# A nanobody interface on enolase-phosphatase E1

The starting design is a nanobody that sets its CDR loops and part of its framework against helices and adjoining loops of enolase-phosphatase E1 from *Clastoptera arizonana*.

Target sequence: MLNYAKYKCVFDLYFSIYDDVEPCLQKWKNLGKSICVYSSGSVQAQKLLFGKTEKGNLLPLFSAYFDTNVGQKIESKSYTRIAQKLNCQPKDILFLTDVSKEARAAAEAGLQAVLLSRPGNAPLSSQDYKDFLVISNFNELNVL

Starting nanobody: EVQLVESGGGLVQAGGSLRLSCVASGIILSRNFIAWYRQPPGNERDWVATIFRRRTVYADSVKGRFTVSRDNAKNTLYLQMNSLEPEDTATYYCWDDSNKIWGQGTLVTVSS

Predicted complex (target, then binder):
Amino acid sequence: MLNYAKYKCVFDLYFSIYDDVEPCLQKWKNLGKSICVYSSGSVQAQKLLFGKTEKGNLLPLFSAYFDTNVGQKIESKSYTRIAQKLNCQPKDILFLTDVSKEARAAAEAGLQAVLLSRPGNAPLSSQDYKDFLVISNFNELNVL
Amino acid sequence: EVQLVESGGGLVQAGGSLRLSCVASGIILSRNFIAWYRQPPGNERDWVATIFRRRTVYADSVKGRFTVSRDNAKNTLYLQMNSLEPEDTATYYCWDDSNKIWGQGTLVTVSS
Repeated sequence: MLNYAKYKCVFDLYFSIYDDVEPCLQKWKNLGKSICVYSSGSVQAQKLLFGKTEKGNLLPLFSAYFDTNVGQKIESKSYTRIAQKLNCQPKDILFLTDVSKEARAAAEAGLQAVLLSRPGNAPLSSQDYKDFLVISNFNELNVL
Repeated sequence: EVQLVESGGGLVQAGGSLRLSCVASGIILSRNFIAWYRQPPGNERDWVATIFRRRTVYADSVKGRFTVSRDNAKNTLYLQMNSLEPEDTATYYCWDDSNKIWGQGTLVTVSS
């Protein structure tokens, strides 16, 4: 059983479109977790997208924002730099993604990667299921 | 090569409607952060709306009047502009934030 009590959570802002995500992030923040975003859109675009939602300003949920200035999402060095900027060990970072190559890059850098299999997404490979925990929504994570 | 080509601009009376198109090549629009901006005559470019996947956000000045949609089969982004006002007069641009690419723009003139 993985202990998430000390983890920082990093995810692509895209996931915030799913109804399960915001309540889970609020719960995790209330448990003292740092919630960070890493997306291909610029930090400015991320803040525009999620500072003016129909449910209000979601930016207070997030402790840090990363874009491709730190590196490409499929390169392991990007995740090493994220860990350095967050001043924590890679093993203490939970990374959530629906892209196999991103999960593999994060895992190579020592992060804990979890794959999302969302409805309508391209199927993950059998190797992905062997290599990673695969979940269908954020409620399936047991964050302590 | 990534290209964004806007079209559909023109002259329209206040209170009218107009639909702009942004056709993309070299990218898949549904995978990128794409935005509409506008540049009023003699002014800087102002943000209008951003779309990423199924989430869209609008500037306060256009919320409720403008709607962004995307046709993935045609790799085309649309901006439906309703209840147009003279202050909406501008050159409208499509922006791919992920690749840092601007379209050439399409002029919209709203007459009183």

Numbering runs sequentially along each chain, without an antibody scheme. The target's helical Leu49 lies beneath the binder's Phe33 in CDR1 and Thr50, Phe52, Arg55 and Val57 in CDR2. To one side, the binder's Phe52 and Arg53 meet target Tyr14; to another, framework Trp47 rests on target Leu48 and Lys52. In CDR3, Asp97 hydrogen-bonds to target Ser42.

All structures and binding effects here are computed, and experiments might show otherwise. Each variant is built on and compared with the working design, the best so far, and all substitutions are in the binder.

## The central patch and the CDR3 edge

Variant 1, Phe33Trp + Arg55Tyr, replaces a ring lying on target Gly41, Ala45 and Leu49, and an arginine that hydrogen-bonds to the backbone of target Ser16 and touches Leu49 and Thr53. Predicted binding is weaker, and the complex cannot be placed reliably. Tryptophan may be too bulky here, although either substitution could be responsible.

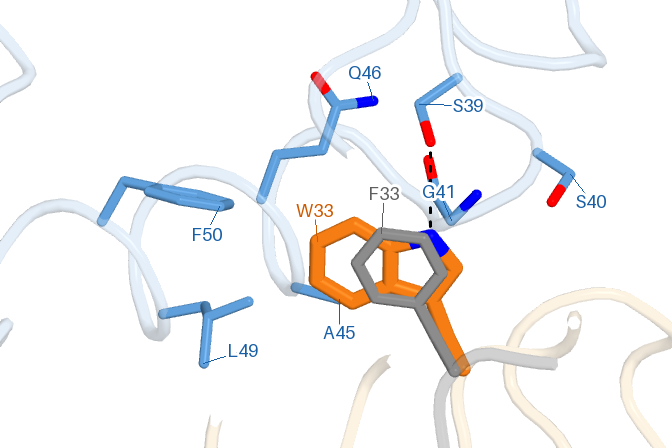
Phe33Trp near target Gly41, Ala45 and Leu49, with the old side chain gray, the new one orange and target residues blue. Only one of the repeated predictions is pictured each time, with dashes for its possible hydrogen bonds; the text goes by what most predictions agree on, which may be fewer bonds.

Variant 2, Phe33Tyr + Ser98Gly + Lys100Glu, alters the same ring and two CDR3 residues: Ser98, which grazes target Ser40 and Gly41, and Lys100, which grazes Ser42. Predicted binding weakens, again without a dependable arrangement. The added hydroxyl may suit the nonpolar patch poorly, or glutamate may be repelled by the target's nearby Asp67.

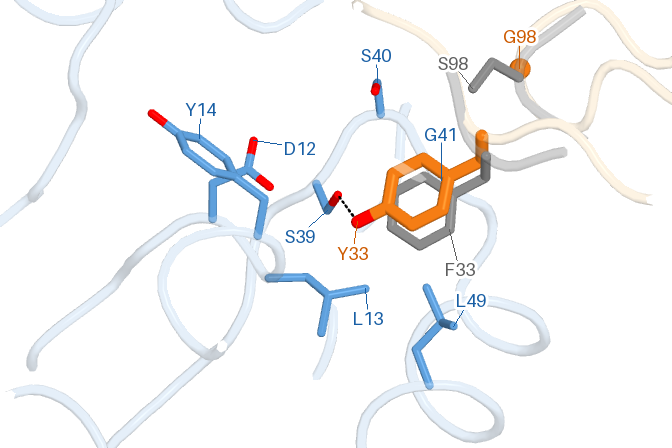
Phe33Tyr and Ser98Gly near target Leu13, Ser40, Gly41 and Leu49.

Variant 3, Ser98Asp + Lys100Arg, changes only those two lightly engaged CDR3 residues. Predicted binding is stronger, and this becomes the working design. The binder's Asp98 hydrogen-bonds to target Ser40 and rests against it, while Arg100 forms a salt bridge with target Asp67. A carboxylate suits a serine hydroxyl and a guanidinium suits an aspartate, so both plausibly help, but their shares cannot be separated.

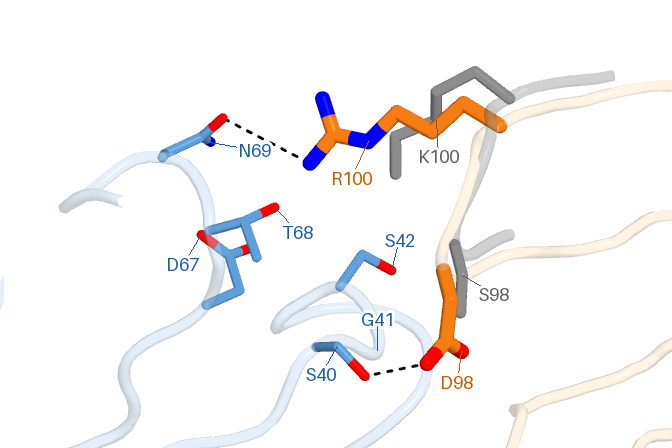
Lys100Arg and Ser98Asp beside target Ser40, Ser42 and Asp67.

## CDR2 along the target helices

Variant 4, Phe52Leu, shrinks a side chain that spans target Leu13, Tyr14 and Leu49 in the working design. The result is weaker predicted binding. Leucine keeps Leu13 and Tyr14 but loses Leu49, suggesting that here it bridges the two helices less well than the ring.

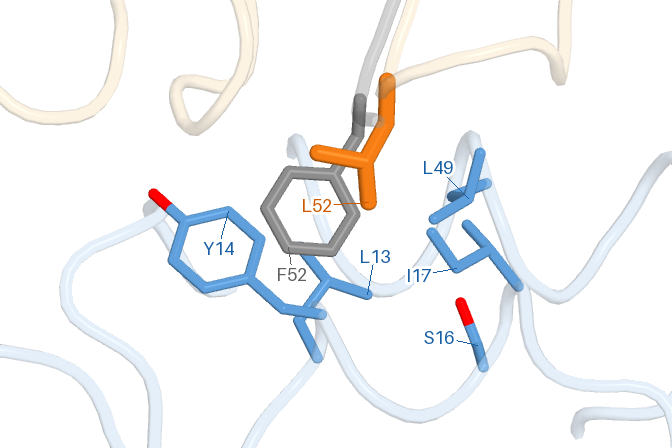
Phe52Leu among target Leu13, Tyr14 and Leu49.

Variant 5, Phe52Leu + Arg53Leu + Arg100Glu, repeats that change while replacing Arg53, which lies on target Tyr14 and Ile17, and the arginine paired with target Asp67. Predicted binding is much weaker, and no trustworthy complex emerges. Turning a salt bridge into a meeting of like charges is a likely cost, though the CDR2 changes may add to it.

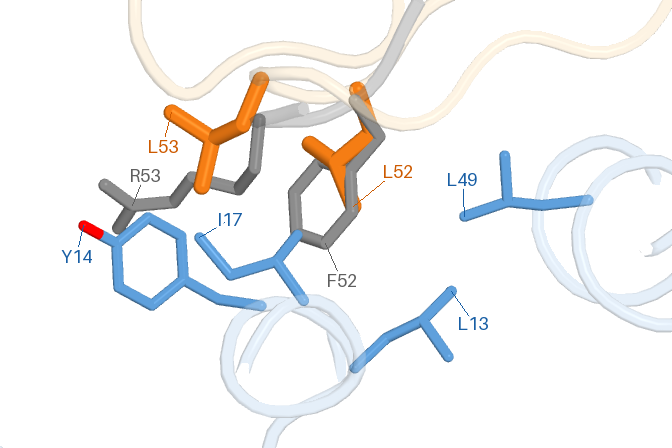
Phe52Leu and Arg53Leu near target Leu13, Tyr14, Ile17 and Leu49.

Variant 6, Arg55His + Arg100Tyr, exchanges the arginine contacting target Ser16 and Leu49 and the one bridging to Asp67. Binding is predicted to be weaker. His55 lies against target Ile17, Leu49 and Thr53 and hydrogen-bonds to the Leu49 backbone, whereas Tyr100 only brushes Ser42. Since histidine finds partners, the lost salt bridge seems the likelier cause.

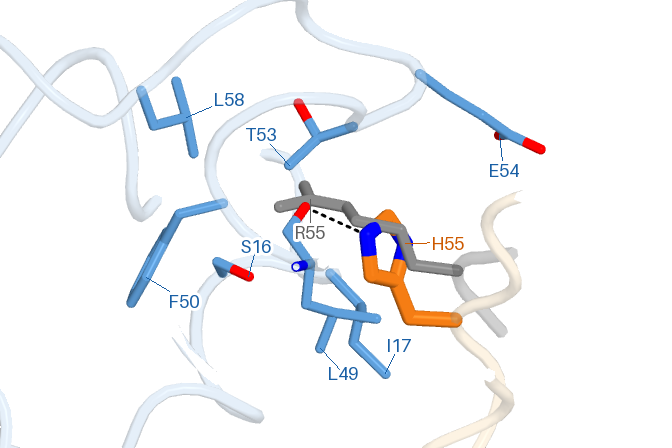
Arg55His near target Ser16, Ile17, Leu49 and Thr53.

Variant 7, Arg55Leu, changes only the residue that touches target Leu49 and bonds to the Ser16 backbone. Predicted binding is essentially unchanged, and the working design stays. Leu55 nestles against target Ile17 and Leu49, and the binder's Thr50 gains contact with Leu49. Nonpolar packing apparently compensates for the hydrogen bond, so this position need not be charged.

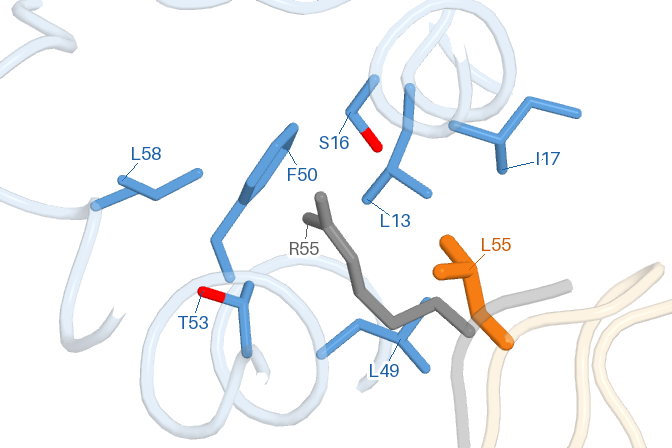
Arg55Leu near target Ser16, Ile17 and Leu49.

Variant 8, Val57Thr, swaps a methyl group for a hydroxyl on a residue resting against target Lys52. Predicted binding falls sharply, leaving the nanobody's placement uncertain. Because the two side chains are nearly the same shape, polarity is the probable cause: a hydroxyl may be poorly satisfied against the lysine's hydrocarbon stem and the neighbouring leucines.

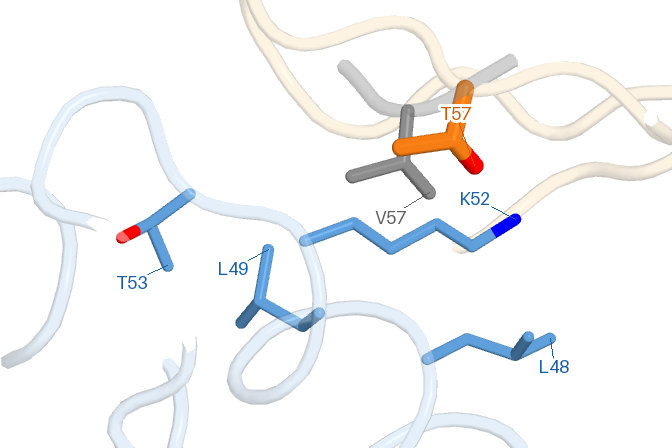
Val57Thr beside target Leu48, Leu49 and Lys52.

## The Ser42 loop and the Leu49 patch

Variant 9, Phe52Lys + Asp97Tyr + Arg100Ser, replaces the ring spanning target Leu13, Tyr14 and Leu49, the aspartate bonded to Ser42's side chain and backbone, and the partner of Asp67. Predicted binding is weaker. The nanobody docks differently, with Tyr97 lying against target Leu13, Tyr14, Gly41, Ala45 and Gln46 and hydrogen-bonding to Ser39 and the Gly41 backbone. Lys52 touches target Tyr14 and Ile17, and Ser100 bonds to Ser42. These new contacts apparently fail to repay those surrendered.

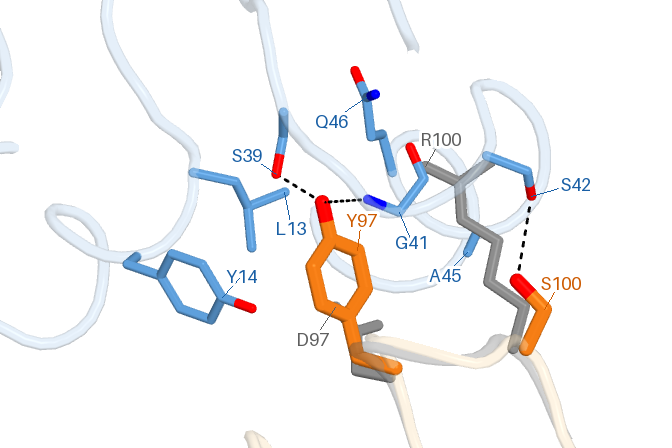
Asp97Tyr and Arg100Ser near target Tyr14, Ser39, Gly41 and Ser42, with the old binder laid onto the new pose.

Variant 10, Phe33Ser + Arg55Tyr, changes the ring now covering target Leu13, Gly41, Ala45 and Leu49, along with the arginine beside Ser16 and Leu49. Much weaker binding is predicted, with no settled docking position. Serine would leave that nonpolar surface uncovered, but Tyr55, also present in variant 1, may share the blame.

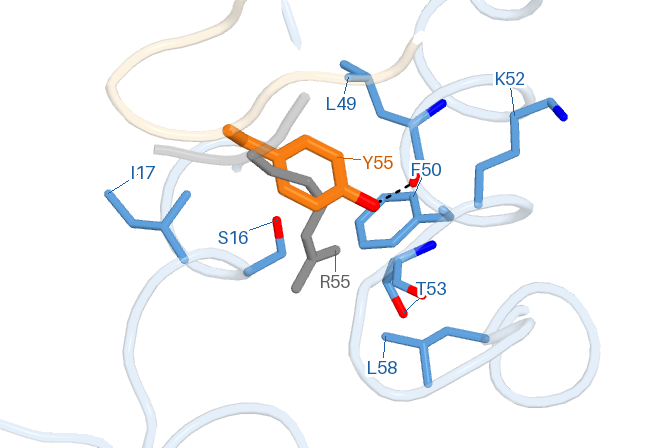
Arg55Tyr near target Ser16, Ile17, Leu49 and Thr53.

Variant 11, Arg55Phe + Tyr58Ile + Asp97Glu, alters that same arginine, a CDR2 tyrosine skimming target Lys52, and the aspartate holding Ser42. Predicted binding is far weaker, and the model offers no reliable geometry. Glutamate keeps the charge but may overshoot the serine, while a large ring may crowd position 55; neither effect is isolated.

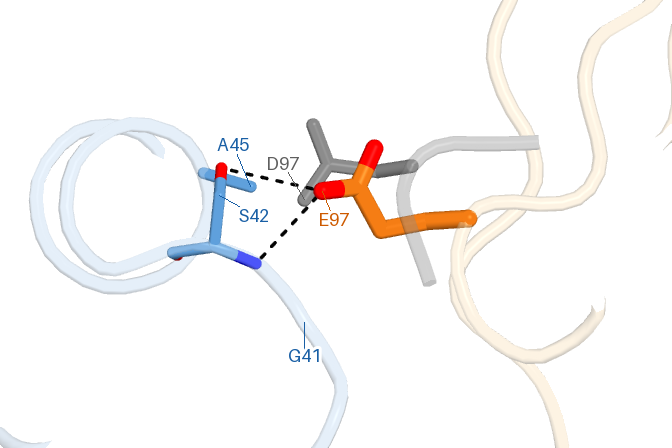
Asp97Glu beside target Gly41, Ser42 and Ala45.

## CDR1, the Tyr14 flank and the neighbouring loop

Variant 12, Ile34Met, changes a CDR1 residue that has no lasting contact with the target. Predicted binding strengthens, and the substitution joins Asp98 and Arg100 in the working design. Methionine makes no steady contact either, so the interface does not explain the gain. Altered packing within the nanobody, beside Phe33, is one possibility.

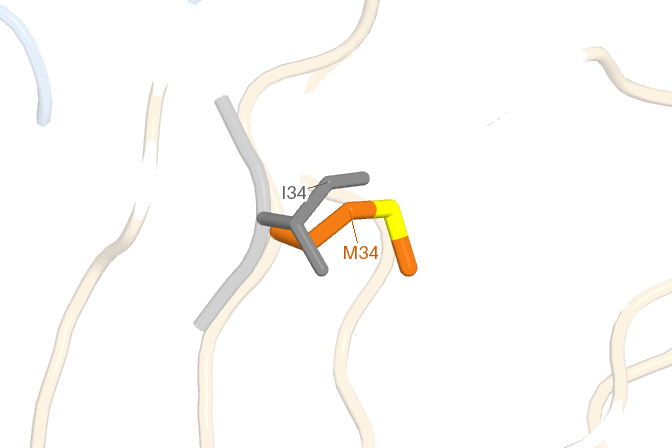
Ile34Met, with no target residue close enough to be drawn.

Variant 13 applies Phe52Leu to this new background, where the ring still spans target Leu13, Tyr14 and Leu49. Predicted binding holds about level, and the change is not kept. Leucine now retains Leu13 and Leu49, while the binder's Arg31 lies against Tyr14, hydrogen-bonds to it and forms a salt bridge with the target's Asp98. This compensation may explain the difference from variant 4.

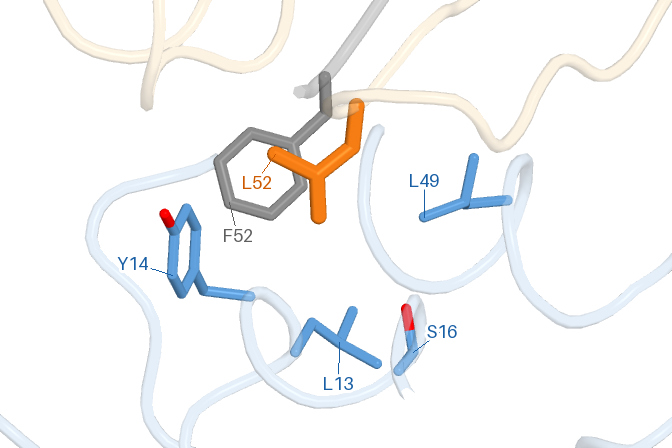
Phe52Leu near target Leu13, Tyr14, Ser16 and Leu49.

Variant 14, Ser30Asp, adds a charge at a CDR1 position with no regular target partner. There is no appreciable change in predicted binding, so the working design stands. Asp30 only grazes target Tyr14, while Arg31 engages Tyr14 and the target's Asp98. Those gains seem offset by the loss of Arg55's contact with target Thr53 and Tyr58's hydrogen bond to the target's Lys52.

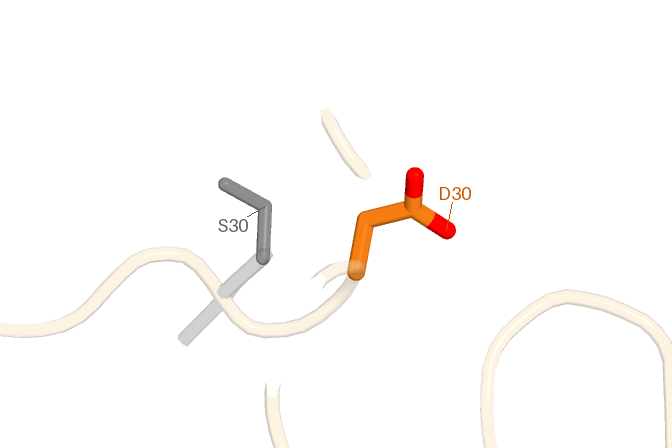
Ser30Asp, with no target residue near enough to appear.

Variant 15, Asp97Val, replaces the carboxylate that bonds to the side chain and backbone of target Ser42. Predicted binding is greatly weakened, and the complex becomes poorly defined. Valine cannot accept these hydrogen bonds. Taken with the glutamate and tyrosine variants, this suggests that the loop needs a short polar acceptor.

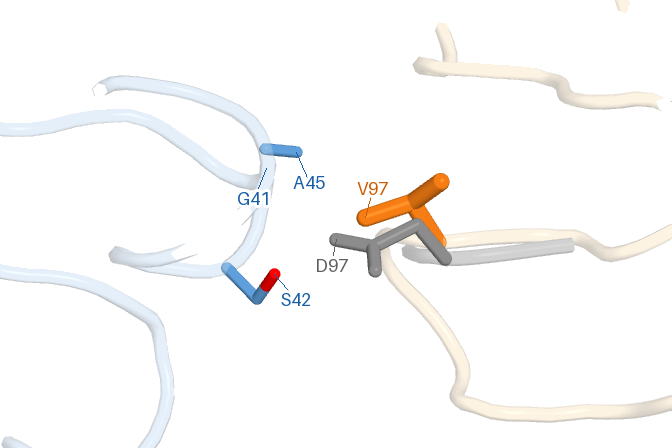
Asp97Val beside target Gly41, Ser42 and Ala45.

Variant 16, Leu29Phe + Phe52Leu + Arg54Tyr, changes a CDR1 leucine without steady contacts, the ring over target Leu13, Tyr14 and Leu49, and a CDR2 arginine resting on Ile17. Predicted binding is stronger, and all three are kept. Tyr54 lies against target Ile17 and hydrogen-bonds to its backbone, Leu52 touches Tyr14 and Leu49, and Phe29 makes no steady contact. Arg31 engages Tyr14 and the target's Asp98, and Arg53 hydrogen-bonds to Tyr14. The Thr53 contact and Lys52 hydrogen bond lapse as in variant 14, as does the bond from the binder's Asp98 to target Ser40. Tyrosine's ring and hydroxyl make it a plausible contributor, but no variant isolates it.

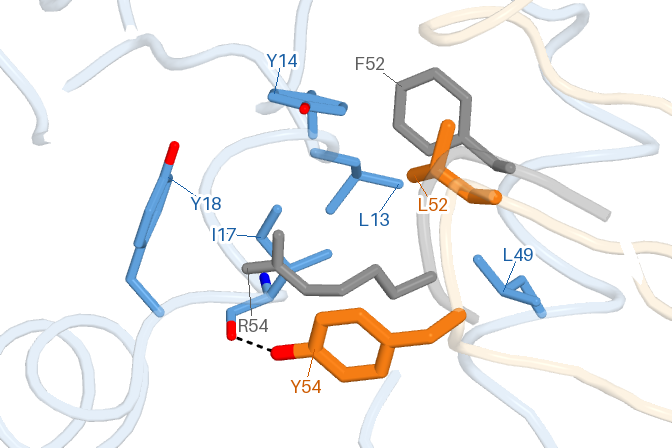
Phe52Leu and Arg54Tyr near target Tyr14, Ile17 and Leu49.

## The assembled interface

Variant 16 is the best design overall, carrying Leu29Phe + Ile34Met + Phe52Leu + Arg54Tyr + Ser98Asp + Lys100Arg. Its predicted binding is much stronger than that of the starting design, and its interface is modelled with confidence.

Final nanobody: EVQLVESGGGLVQAGGSLRLSCVASGIIFSRNFMAWYRQPPGNERDWVATILRYRTVYADSVKGRFTVSRDNAKNTLYLQMNSLEPEDTATYYCWDDDNRIWGQGTLVTVSS

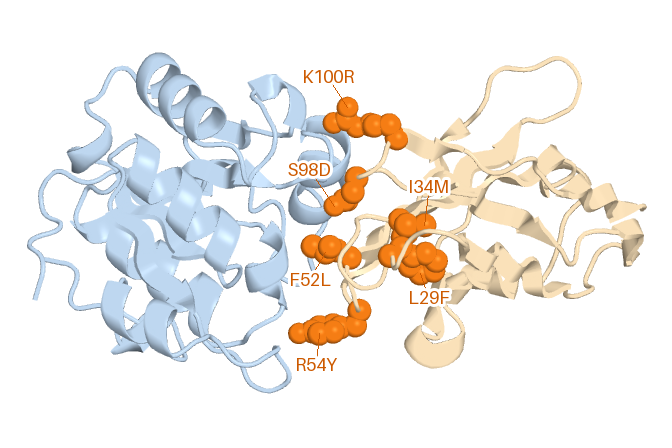
The whole final complex, with the target pale blue, the binder pale orange and side chains that differ from the start as orange spheres.

## What the target asks of a binder

The predictions favor a nonpolar centre over the target's Ala45, Leu48 and Leu49, supplied by the binder's Phe33, Trp47 and Val57 and by phenylalanine or, in a suitable background, leucine at 52. Position 55 accepts arginine or leucine. On the flank, they favor Arg53 and Tyr54 against target Tyr14 and Ile17, with methionine at 34 acting indirectly.

Around this centre they favor matched polar groups: the binder's Asp97 at target Ser42, Asp98 beside Ser40, and Arg100 opposite Asp67. Further salt bridges in the final model join the binder's Arg31 to the target's Asp98 and framework Asp60 to target Lys52.

The clearest changes to avoid are a hydroxyl at 57 and a nonpolar replacement for Asp97. Replacing Phe33, placing tyrosine or phenylalanine at 55, and removing the positive charge at 100 also accompany weaker predicted binding, though only ever in combination with other substitutions.